The starting design was a 94-residue minibinder, with a helix near its N-terminus followed by several strands, and it had no reliably predicted position on its target, a bacterial histidine–tRNA ligase. All structures and binding effects described here came from computation, not from measurement.

Target sequence: MAITGIKGFNDILPGEVEKWQYIEATARKVFGLYGFSEIRIPILEKTELFARSIGDATDIVEKEMYSFVDKGENRVTLRPEGTASVMRAFIEHKLYALDSVSKLYYMGPMFRYERPQKGRYRQFHQIGAEVTGVNDPMIDAQVLNMLCQFFC

Starting design: DDDFEEEIVDLLKAAAEILKEFFKDDDGTEMEFKAKVDDDDDDDDDRRRHIELELFVDDDNLQILVFVKIIHHSDDDDDDDDYRYVVVNIMLFQ

Structure prediction before any mutation:
Amino acid sequence: MAITGIKGFNDILPGEVEKWQYIEATARKVFGLYGFSEIRIPILEKTELFARSIGDATDIVEKEMYSFVDKGENRVTLRPEGTASVMRAFIEHKLYALDSVSKLYYMGPMFRYERPQKGRYRQFHQIGAEVTGVNDPMIDAQVLNMLCQFFC
Amino acid sequence: DDDFEEEIVDLLKAAAEILKEFFKDDDGTEMEFKAKVDDDDDDDDDRRRHIELELFVDDDNLQILVFVKIIHHSDDDDDDDDYRYVVVNIMLFQ
Repeated sequence: MAITGIKGFNDILPGEVEKWQYIEATARKVFGLYGFSEIRIPILEKTELFARSIGDATDIVEKEMYSFVDKGENRVTLRPEGTASVMRAFIEHKLYALDSVSKLYYMGPMFRYERPQKGRYRQFHQIGAEVTGVNDPMIDAQVLNMLCQFFC
Repeated sequence: DDDFEEEIVDLLKAAAEILKEFFKDDDGTEMEFKAKVDDDDDDDDDRRRHIELELFVDDDNLQILVFVKIIHHSDDDDDDDDYRYVVVNIMLFQ
């Protein structure tokens, strides 16, 4: 029996990958124009990071996590979203001390354990952008303009 | 303050309509838009606004789910204590 891929974890072949490359290149260009800096976060995190972040019954509870025990007996989780990891890194590295407003973006695979159907895949790609800082409604307008420019 | 946040929701809805027009000419493109505003006034000293926008686009071999979350926290005594947290997530599926 030939070995095939895991259901819900898909290959993106030549001919298809070019659309993904275009989207990623566009995201880097647009986020750069709006002053965002890229952050790259680990694929694995301690499971408690996500349990703490999902303290109430929200959408993430419905998505279920890919969690396991590694050789060191640590409970780890393949990230189901990027926000918790960005916040962890933001606090851990004290990025709040550098600027009054922080604009960060990230791209990469995310993982959830649920049945594949209707755009619900076990491995999917996410582009995330996060702004924290002083309350200024112009930030909302910037994010809206950025989103529109991304899809134009 | 309440009028301002309603303007933000209206701007987001208008942007979603513009995005719908841009994707309308794509083959097989399907779009769905949702907007939600939660106003949590459990405490007079702590006001929290929660605005969520979802845009789903299905185009042949690529599904895109866009999620925007805006959290505005205000203190009635001091504008310096106010903060804003904005998250944009673009999910790509094949």

Each variant was compared with its parent, the best design up to that point. Substituted residues always belong to the binder, and the partners they contact belong to the target.

The first variant combined Leu11 to Ile and Phe23 to Tyr in the helix with Val86 to Ala and Met91 to Pro in the C-terminal strand, and it ranked lower. Neither it nor the parent docked convincingly, so contacts could not explain the difference.

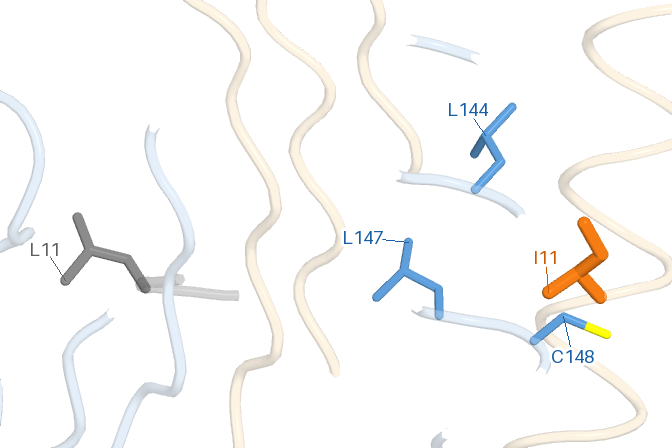
Leu11 to Ile near target Leu144, Leu147 and Cys148, with the old binder laid onto the new pose; old side chains are gray, new ones orange and target residues blue. Here and below, any dashes link polar atoms that lie close in one sampled model; the discussion ignores those that don't recur across predictions.

Val86 to Thr alone left the ranking essentially unchanged. Exchanging a methyl for a hydroxyl did not settle the binder's placement, and the starting design remained the parent.

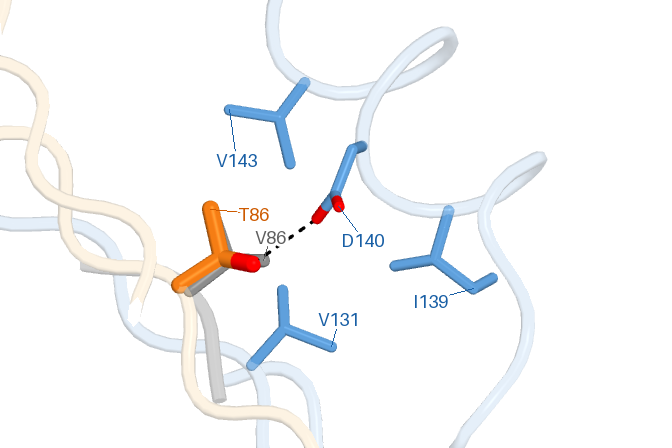
Val86 to Thr, with target Val131, Ile139, Asp140 and Val143.

With Ser74 to Ile, Arg84 to Ser and Gln94 to Arg, the modelled interface improved. A defined pose appeared, with the C-terminal strand held at both ends. Ser84 paired its backbone with target Gly133 and hydrogen-bonded to Asn135, which Ile74 only grazed. The terminal Arg94 formed a salt bridge with Glu16, lay against Trp20 and made a backbone hydrogen bond to Tyr121. All three were carried forward, their separate contributions unknown.

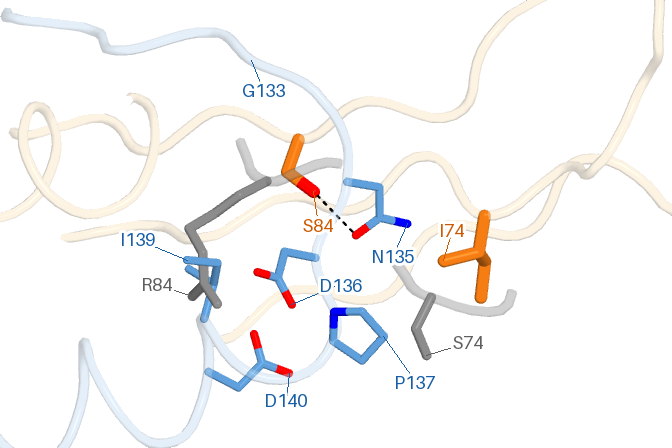
Arg84 to Ser and Ser74 to Ile, with target Gly133, Asn135 and Asp136.

Asp40 to Ser, Asp43 to Gln and Asn89 to Met were together expected to hurt, and the pose became uncertain again. The aspartates had made little or no contact, whereas Asn89 had hydrogen-bonded to target Tyr106 and rested on Gln126. Methionine is a poor hydrogen-bonding partner, which may have contributed.

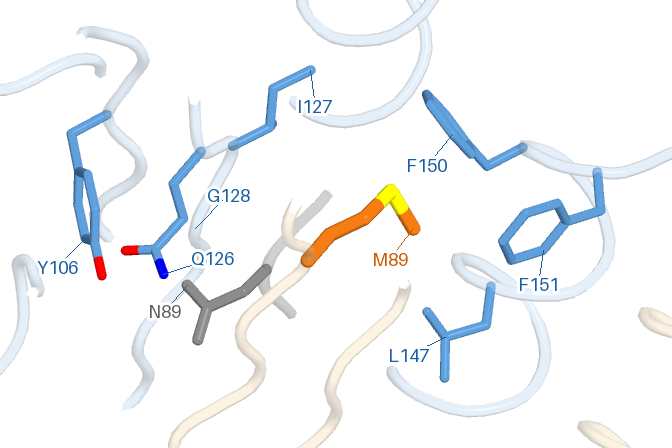
Asn89 to Met, with target Tyr106 and Gln126.

A variant carrying Ala16 to Gly, Ile18 to Val, Lys69 to Phe and Val86 to Ile ranked below the parent and had no dependable placement. Previously, Ala16 had touched target Phe151, Ile18 had met Ala27, Val30 and Phe31, Lys69 had brushed Ala57 and Thr58, and Val86 had backbone-paired with Val131. Trimming the helix's nonpolar face was one possible cause.

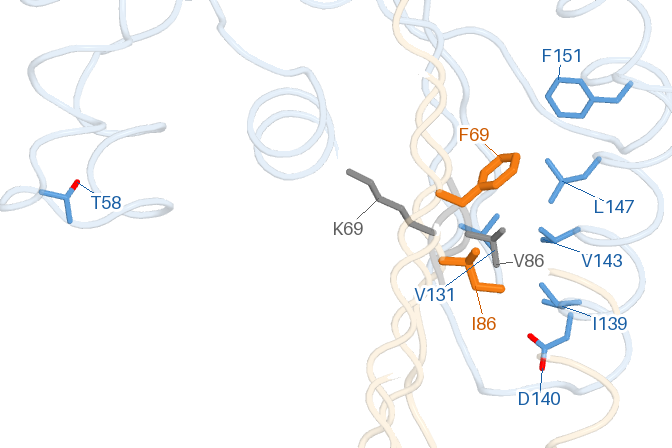
Val86 to Ile and Lys69 to Phe, with target Thr58, Val131 and Val143.

The modelled interface improved with Ile18 to Phe, Asn89 to Gln, Met91 to Asn and Leu92 to Ile, and all four were kept. The pose shifted: Phe18 left its predecessor's partners for target Phe151, while binder Leu11, Phe22 and Phe23 gained Leu147, Tyr22 and Trp20, respectively. The longer Gln89 hydrogen-bonded to Glu81 and Thr83 in place of Tyr106. Asn91 stayed on Phe124 and added a hydrogen bond to Gln126, and Ile92 retained Trp20 and backbone pairing with His125. The combination seemed to match polar groups along the strand while seating the helix on nonpolar ones.

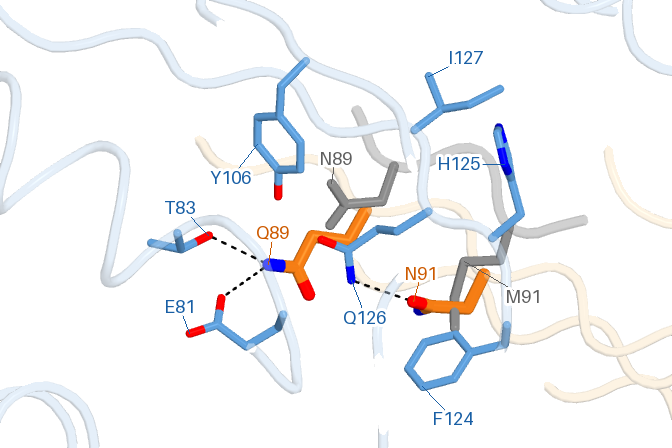
Asn89 to Gln and Met91 to Asn, with target Glu81, Thr83, Phe124 and Gln126.

Gln89 to Ser, Ile92 to Met and Arg94 to Leu ranked far lower, leaving no trustworthy pose. Serine was probably too short to reach target Glu81 and Thr83, leucine could not form a salt bridge with Glu16, and methionine altered the side chain facing Trp20. Any of these could have mattered.

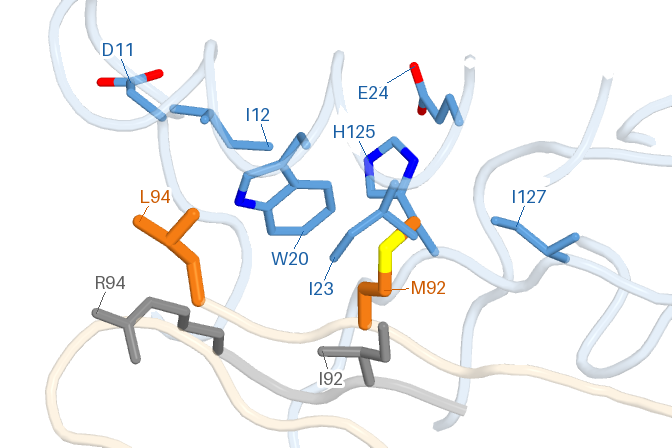
Arg94 to Leu and Ile92 to Met, with target Trp20, Ile23 and His125.

The single substitution Val87 to Leu was expected to help and was adopted. Valine had packed against target Glu130; leucine did so while also reaching Thr83, suggesting that its extra length filled available space. Nearby, binder Tyr85 gained packing with Glu130 and gave up Met87 of the target.

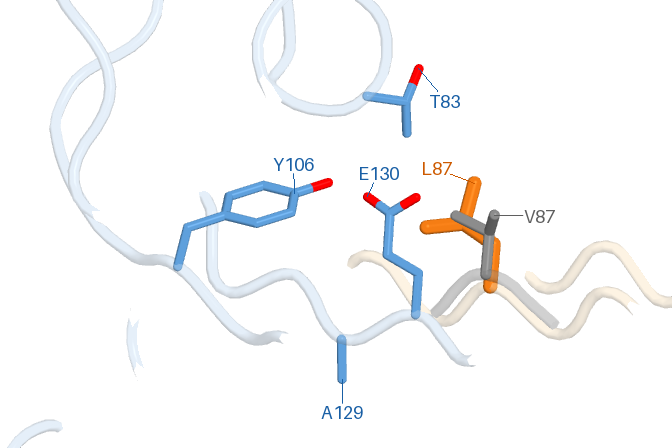
Val87 to Leu, with target Thr83 and Glu130.

Under Leu11 to Val, Asp58 to Glu, Tyr85 to Phe and Ile92 to Gln, the modelled interface deteriorated sharply, and docking became unreliable. Asp58 had lacked a regular partner, but the other substitutions shortened the side chain on target Leu144, Leu147 and Cys148, removed the hydroxyl available to Glu130, and put a polar amide where isoleucine had covered Trp20.

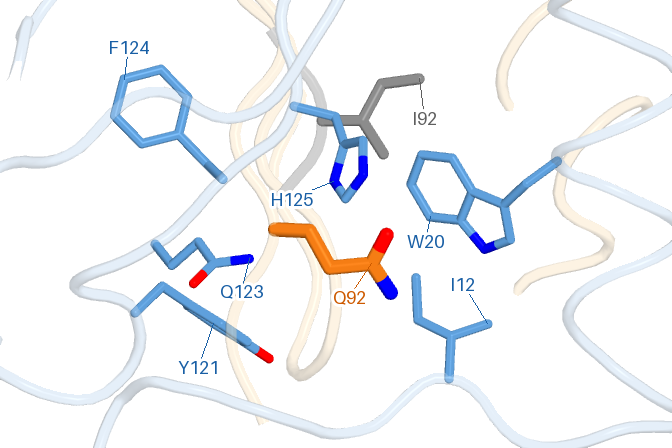
Ile92 to Gln near target Trp20 and His125, with the variant laid onto the earlier design's pose.

Phe4 to Ile with Asn91 to Ser ranked higher and became the parent. Ile4 still lay on target Leu144, and Ser91 preserved the contact with Phe124 and the hydrogen bond to Gln126. Smaller side chains evidently sufficed, although the unchanged partners did not explain the gain.

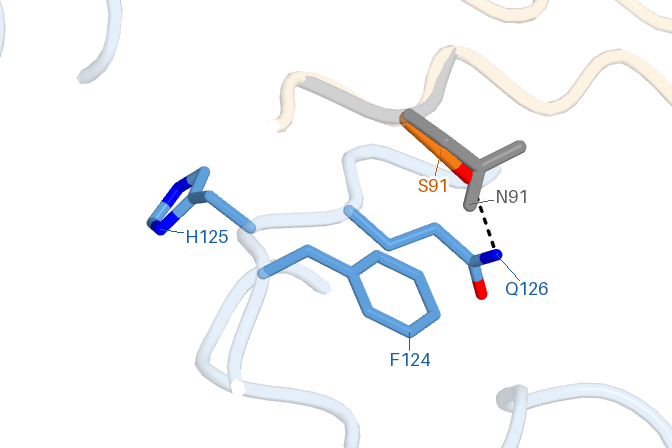
Asn91 to Ser, with target Phe124, His125 and Gln126.

Pairing Lys34 to Pro with Gln63 to Ala was expected to hurt greatly, and no clear pose survived. Alanine could not reproduce the glutamine's hydrogen bond to target Arg112 or its coverage of Tyr121. Lys34 had made no consistent contact, but proline lacks a backbone NH and may have disrupted that strand.

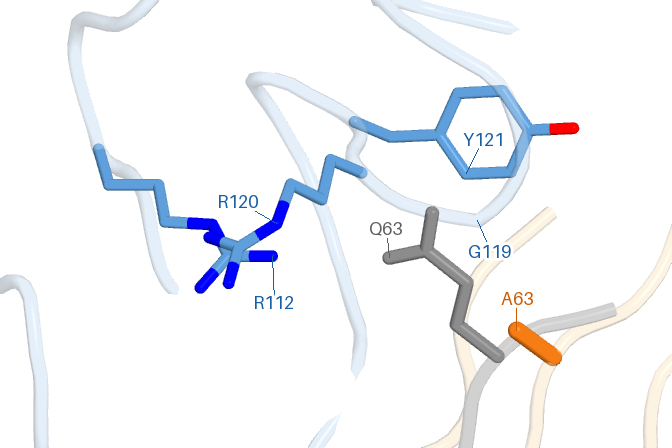
Gln63 to Ala, with target Arg112, Arg120 and Tyr121.

Tyr85 to Gly on its own ranked lower. The tyrosine had both hydrogen-bonded to and lain against target Glu130, whereas glycine merely skimmed Val131, Thr132 and Val134. New binder contacts with Asn135 and Asp140 apparently did not compensate for this and for lost packing at binder Phe23 and Gln63.

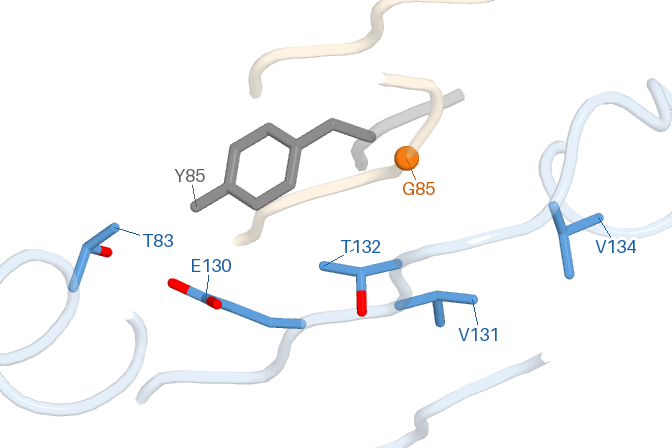
Tyr85 to Gly, with target Glu130, Val131, Thr132 and Val134.

Leu12 to Ala, in the helix, improved the modelled interface and was retained. Neither side chain contacted the target consistently, so the effect was presumably indirect. Target Lys19 gained a backbone hydrogen bond from binder Phe23 and a salt bridge with binder Asp25, and it no longer sat close to the like-charged Arg94. Some helix packing on Leu144 and Ile23 was lost.

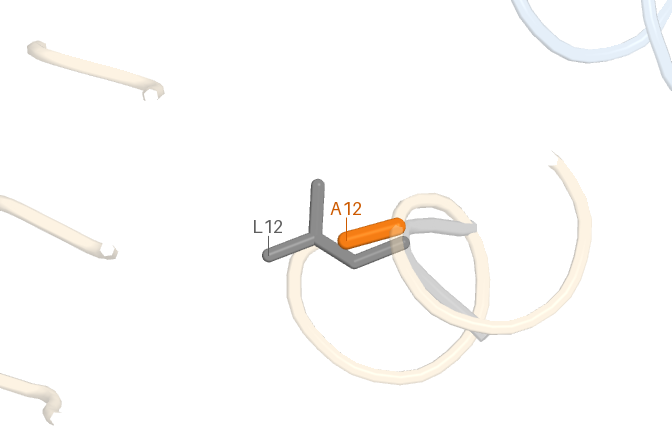
Leu12 to Ala, with no target residue near enough to be drawn.

A variant with Ile4 to Val, Ala15 to Val, Ile92 to Val and Phe93 to Trp ranked much lower. Val15 and Val92 kept their partners, but Val4 no longer reached target Asp140 and Leu144. Trp93 gained a hydrogen bond to the Tyr121 backbone while losing Arg112. The polar links to Lys19 also disappeared, as did binder Asn61's bond to Tyr121, and no single substitution could be blamed.

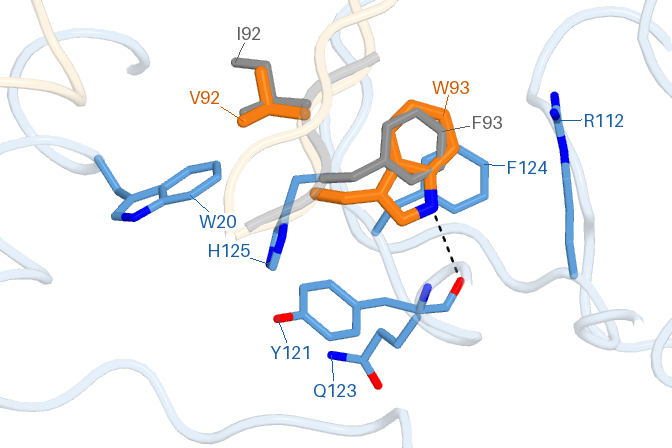
Phe93 to Trp and Ile92 to Val, with target Trp20, Arg112, Tyr121 and Phe124.

The modelled interface deteriorated with Leu19 to Phe. The ring kept leucine's contact with target Phe151 and added Ile23, yet binder Phe23 and Asp25 lost their polar bonds to target Lys19. The extra bulk may have nudged the end of the helix out of position.

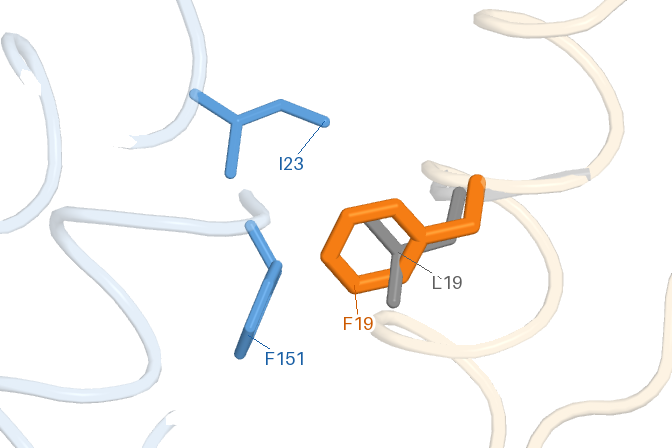
Leu19 to Phe, with target Ile23 and Phe151.

The best design overall was therefore the one produced by Leu12 to Ala. It ranked far above the start, and its interface was predicted with confidence.

Final design: DDDIEEEIVDLAKAAAEFLKEFFKDDDGTEMEFKAKVDDDDDDDDDRRRHIELELFVDDDNLQILVFVKIIHHIDDDDDDDDYSYVLVQISIFR

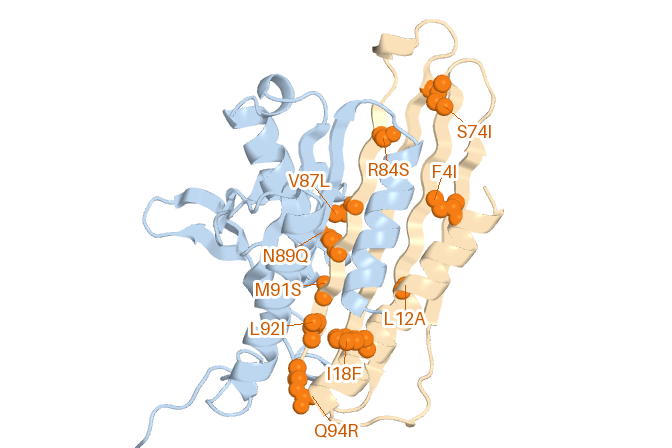
The final complex, with the target pale blue, the binder pale orange and side chains differing from the start as orange spheres.

For this target, the predictions favored a binder strand, residues 84 to 92, backbone-paired with target His125 through Gly133. Along it they favored Tyr85 against Glu130, leucine at 87 reaching Thr83, a long polar Gln89 among Glu81, Thr83, Tyr106 and Gln126, a small polar residue at 91, and nonpolar side chains at 86, 88, 90 and 92. Phe93 and Gln63 met Arg112 and Tyr121, and a positive charge at 94 complemented Glu16. The preferred helix presented nonpolar residues at 4, 11, 15, 18 and 19 to target Leu144, Leu147 and Phe151, and aromatic rings at 22 and 23 to the helix bearing Trp20. Alanine was preferred at 12, with Asp25 pairing with target Lys19. Single substitutions argued against glycine at 85 and phenylalanine at 19; combined ones suggested, less firmly, avoiding strand prolines, valine at 4 or 11, and loss of the polar groups at 63, 89 and 94.